The binder covers a surface of the Streptomyces DUF2004 domain-containing protein where a helix runs beside an exposed strand edge. The helix offers leucines and arginines, the strand offers backbone hydrogen bonds, and the adjoining sheet carries acidic and aromatic side chains.

Target sequence: MLLLGTGDRVQARRLLPRLRRAVEDSAVLQQRAVEAVVHRFSTAPPTEEELTQSHADLLLDTVVVDDEREVVLHLNDSCGEHIMDGYWPAVRFDAQNQVADVTIET

Starting minibinder, 82 residues: RLYRDPEEAFDAALERGLVVDRDDPEEARAALADAFGGGAEAQRILRELRRDPRPPIKLVVPLRETPDGELEIYALVAFFVQ

Here is the predicted structure of the unmutated complex.
Amino acid sequence: MLLLGTGDRVQARRLLPRLRRAVEDSAVLQQRAVEAVVHRFSTAPPTEEELTQSHADLLLDTVVVDDEREVVLHLNDSCGEHIMDGYWPAVRFDAQNQVADVTIET
Amino acid sequence: RLYRDPEEAFDAALERGLVVDRDDPEEARAALADAFGGGAEAQRILRELRRDPRPPIKLVVPLRETPDGELEIYALVAFFVQ
């Protein structure tokens, strides 16, 4: 375990306002994240049934703040054992809470 | 540990001295297991480190849903670049 200087702790603490905003807005961010994932990986415009099902299946798991303006949401596929296959969507948001990127981790 | 407030969670993480060395994954896994009792939370945090190791400082925040249907901070880890 490494001890860091006071400057590093101050810089990390500067991320807290963005984290607080992301947690407060998490329902909206999760909805946008799910829609972005479905659109990224659908071959046709998704139906409302597909979106409703995806919202039930893709649960918010982890929030990451790595920039004063950007947030990443990690979703967990609740359909079961797909998590063990290392298939994890991640959605990055800009400072205006709009989707900036969608990736899949393995 | 269950936290309701990001500042409280951050203060707890700093008080415990939770630092993950990105260049030593085994040390990082051991530190997270020691801090969080191992299991799913530690794996979620290590997954983020593998996804994007480049930011000099980041907060990784596993969440859980309360019985009221609200999201609460379950843990918070600050990563610092050496």
């Amino acid at each position: 375990m490494l001890l860091l200087g006071t400057g590093d702790r101050v810089q990390a603490r500067r991320l807290l306002p963005r984290l607080r905003r992301a947690v407060e807005d998490s329902a909206v961010l999760q909805q946008r994240a799910v829609e972005a994932v479905v659109h990224r990986f659908s071959t046709a415009p998704p139906t409302e049934e597909e979106l409703t099902q995806s919202h039930a299946d893709l649960l918010l798991d982890t929030v990451v703040v790595d920039d004063e303006r950007e947030v990443v949401l990690h979703l967990n596929d609740s359909c079961g054992e797909h998590i063990m296959d290392g298939y994890w969507p991640a959605v990055r948001f800009d400072a205006q809470n709009q989707v900036a990127d969608v990736t899949i981790e393995t | 540990r269950l936290y309701r407030d990001p500042e409280e969670a951050f203060d707890a993480a700093l008080e415990r001295g939770l630092v993950v060395d990105r260049d030593d994954p085994e040390e990082a896994r051991a530190a997270l297991a020691d801090a969080f009792g191992g299991g799913a939370e530690a794996q979620r945090i290590l997954r983020e480190l593998r996804r994007d190791p480049r930011p000099p400082i980041k907060l990784v925040v596993p969440l859980r849903e309360t019985p009221d249907g609200e999201l609460e901070i379950y843990a918070l880890v600050a990563f610092f670049v050496q």

All structures and binding outcomes here are computed rather than measured. Each candidate adds mutations to the template, the best design so far, and they are carried forward only if the candidate replaces it.

## Candidate 1

Binder D5 forms a salt bridge with target R20, binder L59 packs against target L15 and pairs backbones with V65, and binder P62 grazes target D61 and T62. What is the expected binding outcome of D5Q, L59A and P62I?

Prediction: Probably greatly diminished binding. No reliable pose emerges. Removing a charge pair and trimming a hydrophobic side chain could both contribute.

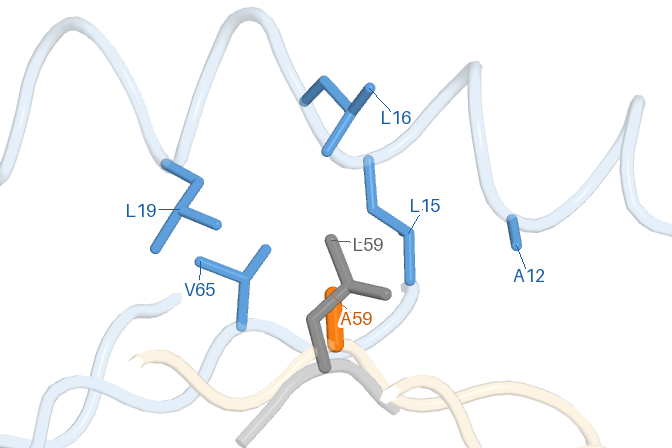
L59A beside target A12, L15, L16, L19 and V65, with the old side chain gray, the new one orange and target residues blue. Each close-up shows one of several predicted models, with close polar atoms joined by dashes; a bond that most other predictions lack is treated as absent in the text.

## Candidate 2

Binder D11 forms a salt bridge with target R13, while binder A31, in helix 2, has no steady partner. Is the D11E, A31R variant expected to keep, gain or lose binding?

Prediction: Likely to gain a great deal, and it becomes the template. E11 keeps the bridge, R31 brushes target M1 and L2, and binder P6 gains target L16. Glutamate's longer reach may suit R13 better, but neither mutation is tested alone.

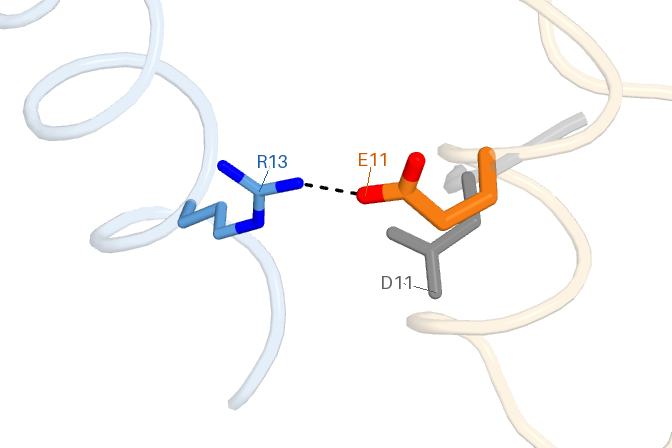
D11E beside target R13.

## Candidate 3

Binder loop residue D52 sits near the like-charged target D66, and the binder's terminal Q82 grazes target L2. Is the D52N, Q82N variant worse at binding than the template?

Prediction: Yes, much worse. Neither asparagine holds a contact, and the binder shifts, gaining target L2, L4 and R9 while its P55 leaves target D66. Relieving repulsion should help, so the local chemistry does not explain the loss.

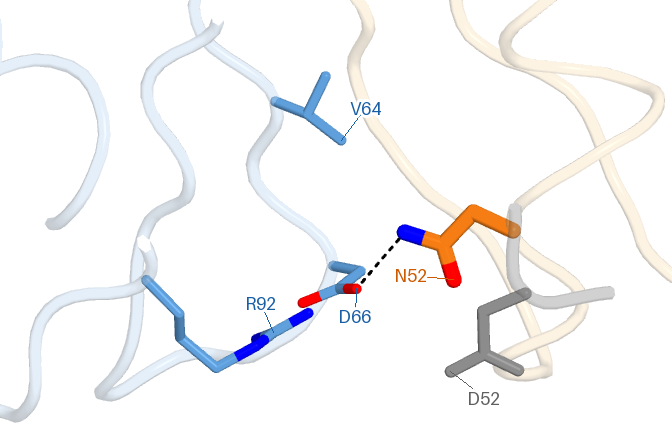
D52N with target V64, D66 and R92.

## Candidate 4

Binder I73, in strand 3, rests against target L19 and V23; binder D5 pairs with target R20, and binder P62 skims the strand edge. How would D5E, P62R and I73W change engagement with the target?

Prediction: They weaken it sharply. E5 keeps the salt bridge and R62 adds one to target D61, but W73 retains only V23, and binder E48 loses its hydrogen bond to target H74. Tryptophan may be too bulky here.

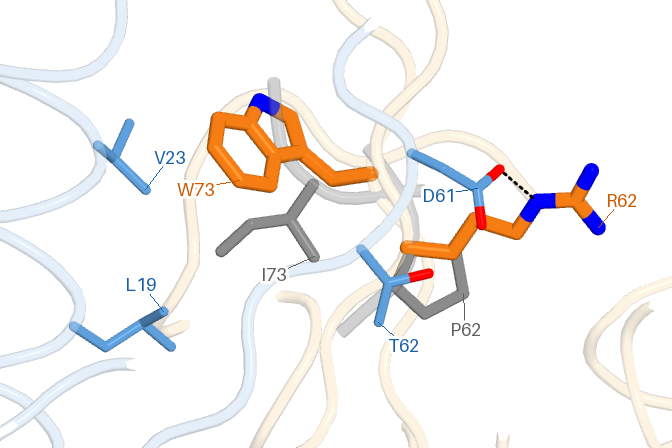
I73W and P62R with target L19, V23, D61 and T62.

## Candidate 5

Binder E48 lies against target V64 and hydrogen-bonds to H74, while binder L71 covers target L60 and binder D5 pairs with target R20. Which binds more tightly, the D5E, E48Q, L71P variant or the template?

Prediction: The template, by a wide margin. E5 and Q48 preserve the polar links, but Q48 loses its packing and P71 only grazes target V23 and S26. Proline plausibly both uncovers L60 and distorts binder strand 3.

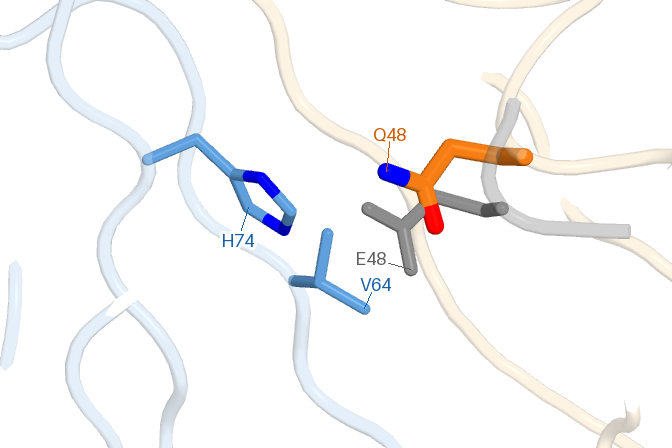
E48Q beside target V64 and H74.

## Candidate 6

Binder L14, in helix 1, lightly touches target M1, L4 and R13, much as binder P62 touches target D61 and T62. What should L14F and P62Q do to binding?

Prediction: Probably diminish it severely. The complex cannot be modelled with confidence. Such light contacts explain little, though either residue may support the binder's own shape.

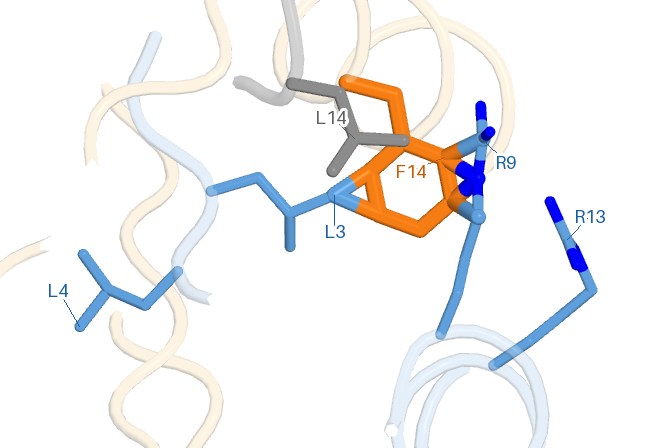
L14F with target L3, L4, R9 and R13.

## Candidate 7

Binder loop residue I57 packs against target Q11 and A12, and its neighbor K58 against target D66. Should the I57E, K58L variant keep, gain or lose binding?

Prediction: Likely to lose heavily. The pose moves, leaving E57 without a steady partner and L58 just brushing target L19. Binder helix 3 loses its polar links to target H74 and E105. Removing lysine from beside the acidic D66 may be responsible, but the pair cannot be separated here.

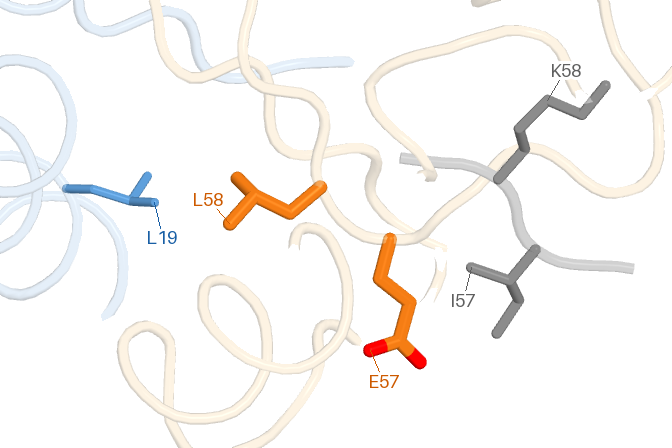
I57E and K58L near target L19, with the old binder laid onto the new pose.

## Candidate 8

Binder L14 and R31 both make glancing contact with the target's N-terminus. Does the L14W, R31A variant bind less well than the template?

Prediction: Yes, far less well. W14 packs against target L3 and R9, and the binder repositions, its P6 and E7 leaving target L16. The large ring may draw helix 1 out of place, although reverting position 31 could also matter.

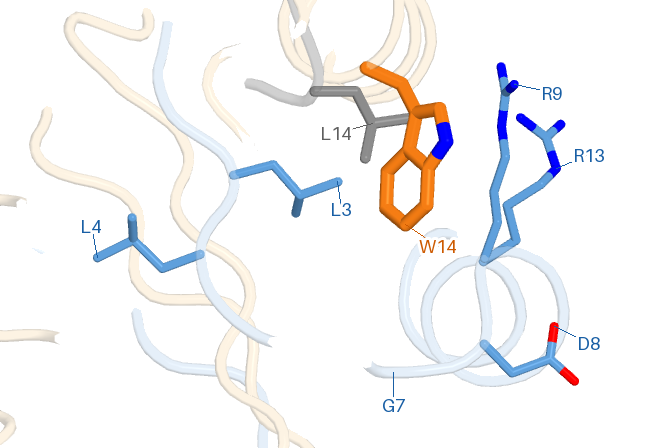
L14W with target L3, L4, R9 and R13.

## Candidate 9

Binder R47 lies against target W88, binder V60 against target V64, and binder I73 against target L19 and V23. How would R47K, V60A and I73M alter engagement?

Prediction: They weaken it greatly. K47 moves to target E105 and T106, hydrogen-bonding to the latter's backbone, while A60 scarcely reaches the strand and M73 has no lasting contact. Lost hydrophobic packing probably outweighs the new bond.

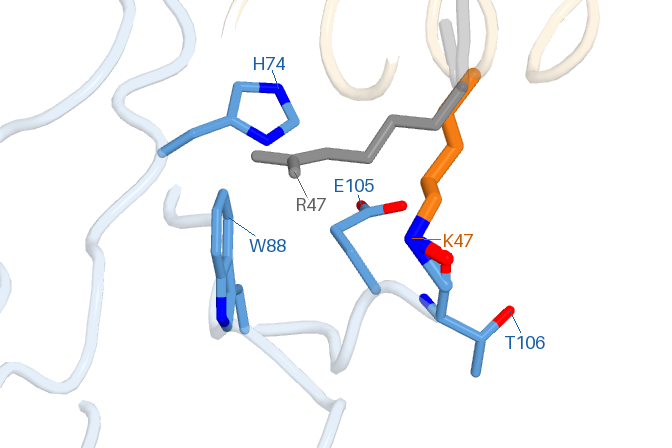
R47K with target H74, W88, E105 and T106.

## Candidate 10

Binder R51 forms a salt bridge with target E105, and binder K58 and P62 lie by target D66 and D61, respectively. Between the R51E, K58E, P62V variant and the template, which is the tighter binder?

Prediction: The template, by far. The variant finds no dependable pose. Both charge reversals would put acids beside target acids, making repulsion a likely cause.

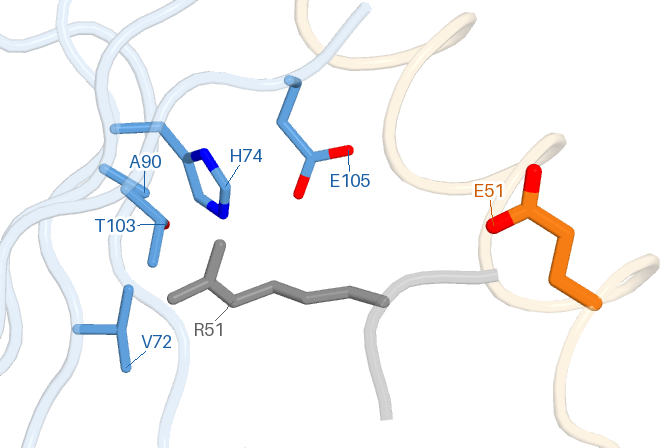
R51E laid onto the earlier design's pose, with target V72, H74, T103 and E105.

## Candidate 11

Binder L14 sits loosely by target M1, L4 and R13, and binder P62 by target D61 and T62. What binding outcome is expected from L14D and P62Y?

Prediction: Probably much poorer binding. No convincing complex forms. Aspartate is a poor helix former, and losing proline frees the backbone of strand 2, so the cost may be structural.

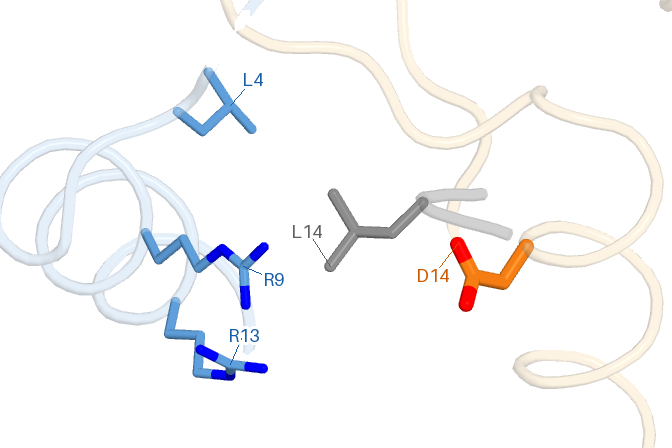
L14D laid onto the earlier design's pose, with target L4, R9 and R13.

## Candidate 12

Binder D5 and E11 bridge to target R20 and R13, while binder V61 packs against target L19 and pairs backbones with V63. Will the D5T, E11A, V61P variant keep, gain or lose binding?

Prediction: Likely to lose a great deal. Its placement is uncertain. Proline lacks the amide hydrogen used in strand pairing, and removing both acids probably compounds the damage.

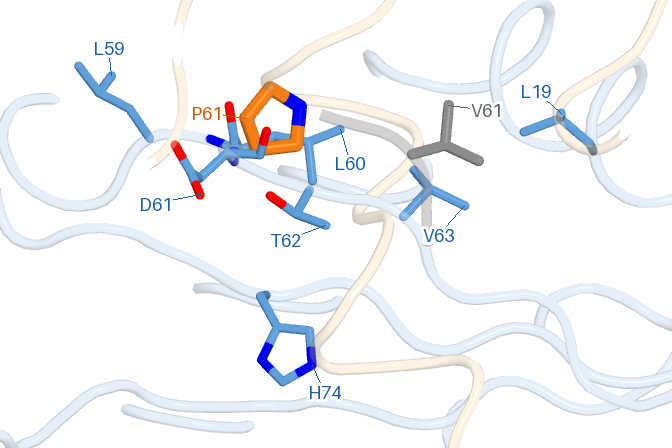
V61P laid onto the earlier design's pose, with target L19, D61, T62 and V63.

## Candidate 13

Binder E48, in helix 3, meets target V64 and hydrogen-bonds to H74; binder P62 skims target D61 and T62. Is the E48V, P62A variant a poorer binder than the template?

Prediction: Yes, much poorer. V48 packs against target T62 and H74, but its side chain cannot hydrogen-bond, and A62 only grazes D61. The missing bond, the missing proline or both may account for this.

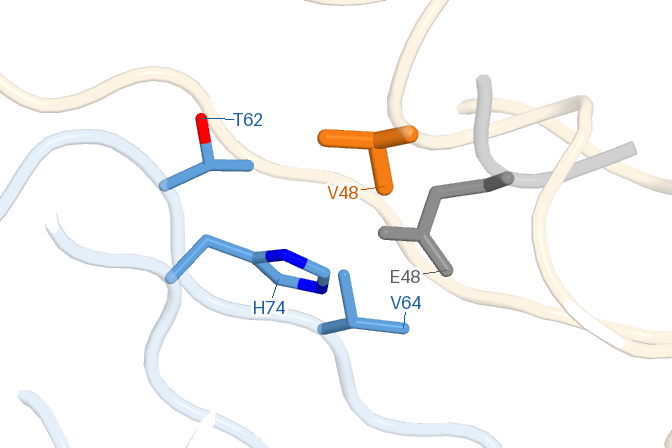
E48V with target T62, V64 and H74.

## Candidate 14

Binder E7 touches target L16, and binder L63 nestles against target L60 and V63 while pairing backbones with D61. What would E7I and L63I do to engagement?

Prediction: They weaken it substantially. In a shifted pose, I7 contacts target L16 and R20, while I63 keeps the backbone bond and V63 but loses L60. Isoleucine branches closer to the backbone and may fit this spot less well.

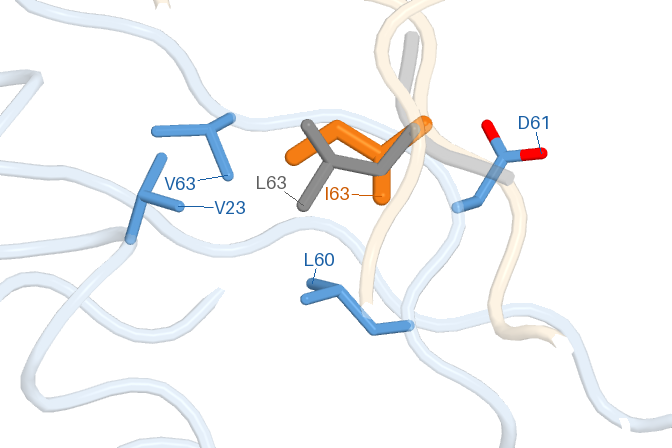
L63I with target V23, L60, D61 and V63.

## Candidate 15

Binder V19 packs against target L4, binder R31 brushes target M1 and L2, and binder V61 meets target L19 from the paired strand. Which holds the target more tightly, the V19L, R31I, V61Y variant or the template?

Prediction: The template, by a long way. No trustworthy pose is found for the variant. Tyrosine may overfill the space between the target's helix and strand, though the other mutations could contribute.

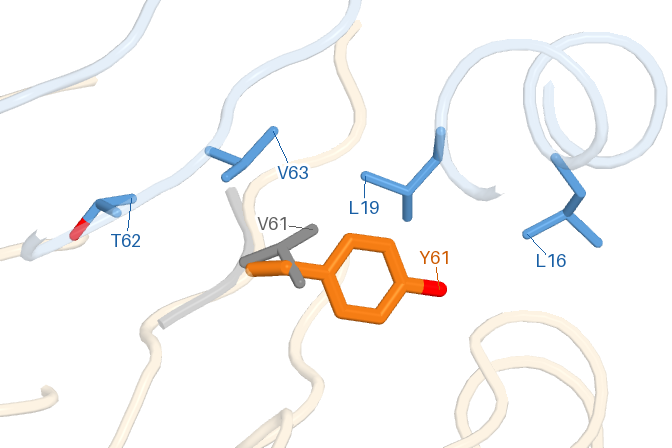
V61Y with target L16, L19, T62 and V63.

## Candidate 16

Binder I57 rests on target Q11 and A12, and binder P62 lies just within reach of target D61 and T62. What is the expected effect of I57V and P62E?

Prediction: Probably a steep fall in binding. V57 keeps the same partners, but E62 brings a negative charge close to D61, and binder L71 leaves target L60. Repulsion may add to a general cost of replacing this proline.

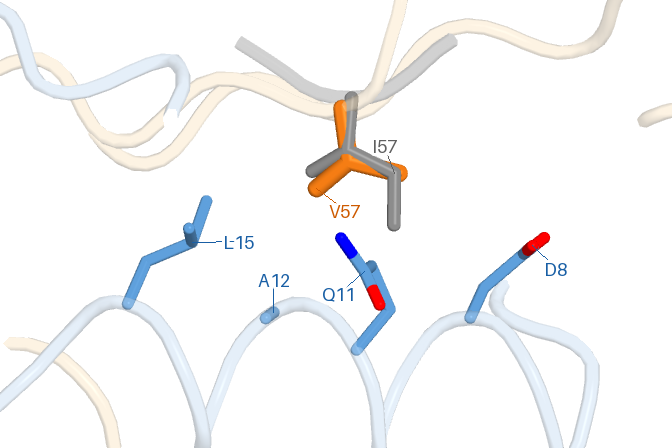
I57V with target D8, Q11, A12 and L15.

## Candidate 17

Binder A40, in helix 3, has no steady target contact; binder I57 meets target Q11 and A12, and binder F80 meets target L4. Is the A40P, I57E, F80V variant likely to keep, gain or lose binding?

Prediction: Likely to gain, and it becomes the template. E57 retains the packing, hydrogen-bonds to the backbone of target A12 and forms a salt bridge with R14. P40 makes no steady contact and V80 only grazes A12. The new polar links may help, but no mutation is isolated, and I57E also appears in the predicted loss of candidate 7, so context seems to matter.

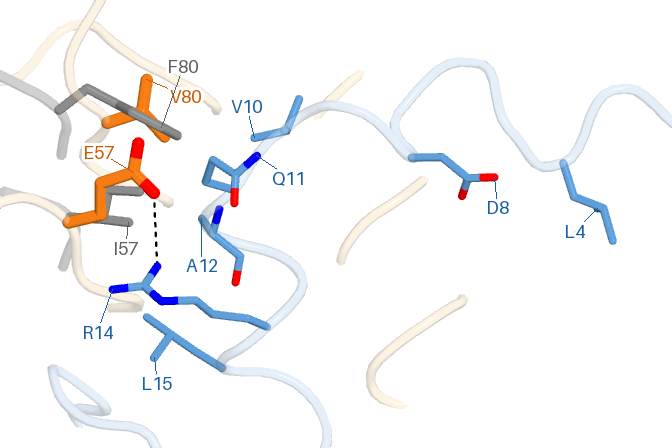
I57E and F80V with target L4, Q11, A12 and R14.

## Candidate 18

Binder F10 lies across target A12, R13 and L16, binder E11 pairs with target R13, and binder K58 touches target D66. Is the F10Q, E11Q, K58H variant worse at binding than the template?

Prediction: Yes, far worse. Q10 keeps only L16, Q11 loses the bridge, and H58 stays on D66. The pose shifts, costing binder helix 3 links to target W88, H74 and E105. The ring and the acid may together anchor helix 1.

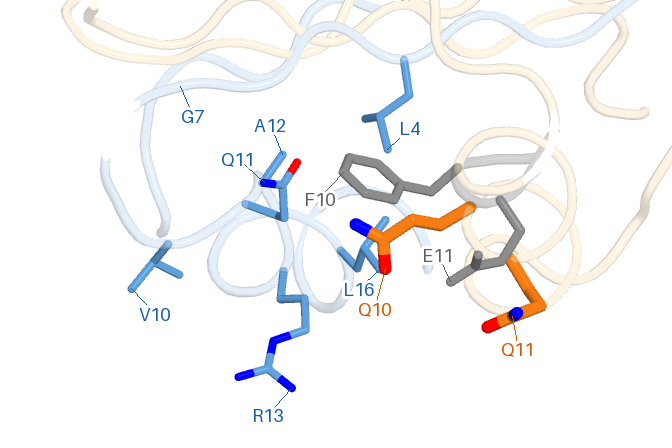
F10Q and E11Q with target Q11, A12, R13 and L16.

## What the target asks of a binder

The best design is candidate 17, which carries D11E, A31R, A40P, I57E and F80V. It is predicted to bind far better than the start, with a confidently modelled interface.

Final sequence: RLYRDPEEAFEAALERGLVVDRDDPEEARARLADAFGGGPEAQRILRELRRDPRPPEKLVVPLRETPDGELEIYALVAFVVQ

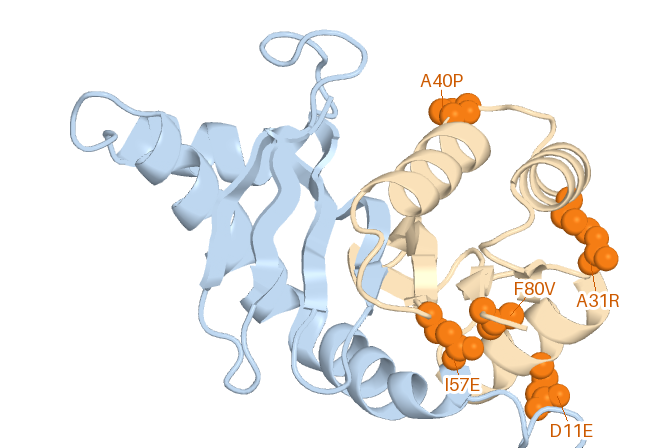
The final complex, with the target pale blue, the binder pale orange and side chains that differ from the start as orange spheres.

The predictions favor a binder strand whose L59, V61 and L63 pair with the backbone of target V65, V63 and D61. Their aliphatic side chains, with binder V60, L71 and I73, cover target L15, L16, L19, V23, L60, V63 and V64.

Along the target helix, they favor an aromatic residue at binder position 10 and acids at 5, 11 and 57, facing target R20, R13 and R14. Across the sheet, binder R44 and R51 complement target D61 and E105, binder R47 and K58 lie against target W88 and D66, and binder E48 hydrogen-bonds to target H74.

Because the mutations come in groups, individual warnings remain inferences. The predictions disfavor new prolines in the binder's contacting strands, large rings at 14, 61 or 73, alanine at 59 or 60, and new acids facing target acids. They also favor keeping binder P62: it makes little contact, yet every candidate that replaces it is predicted to bind far worse.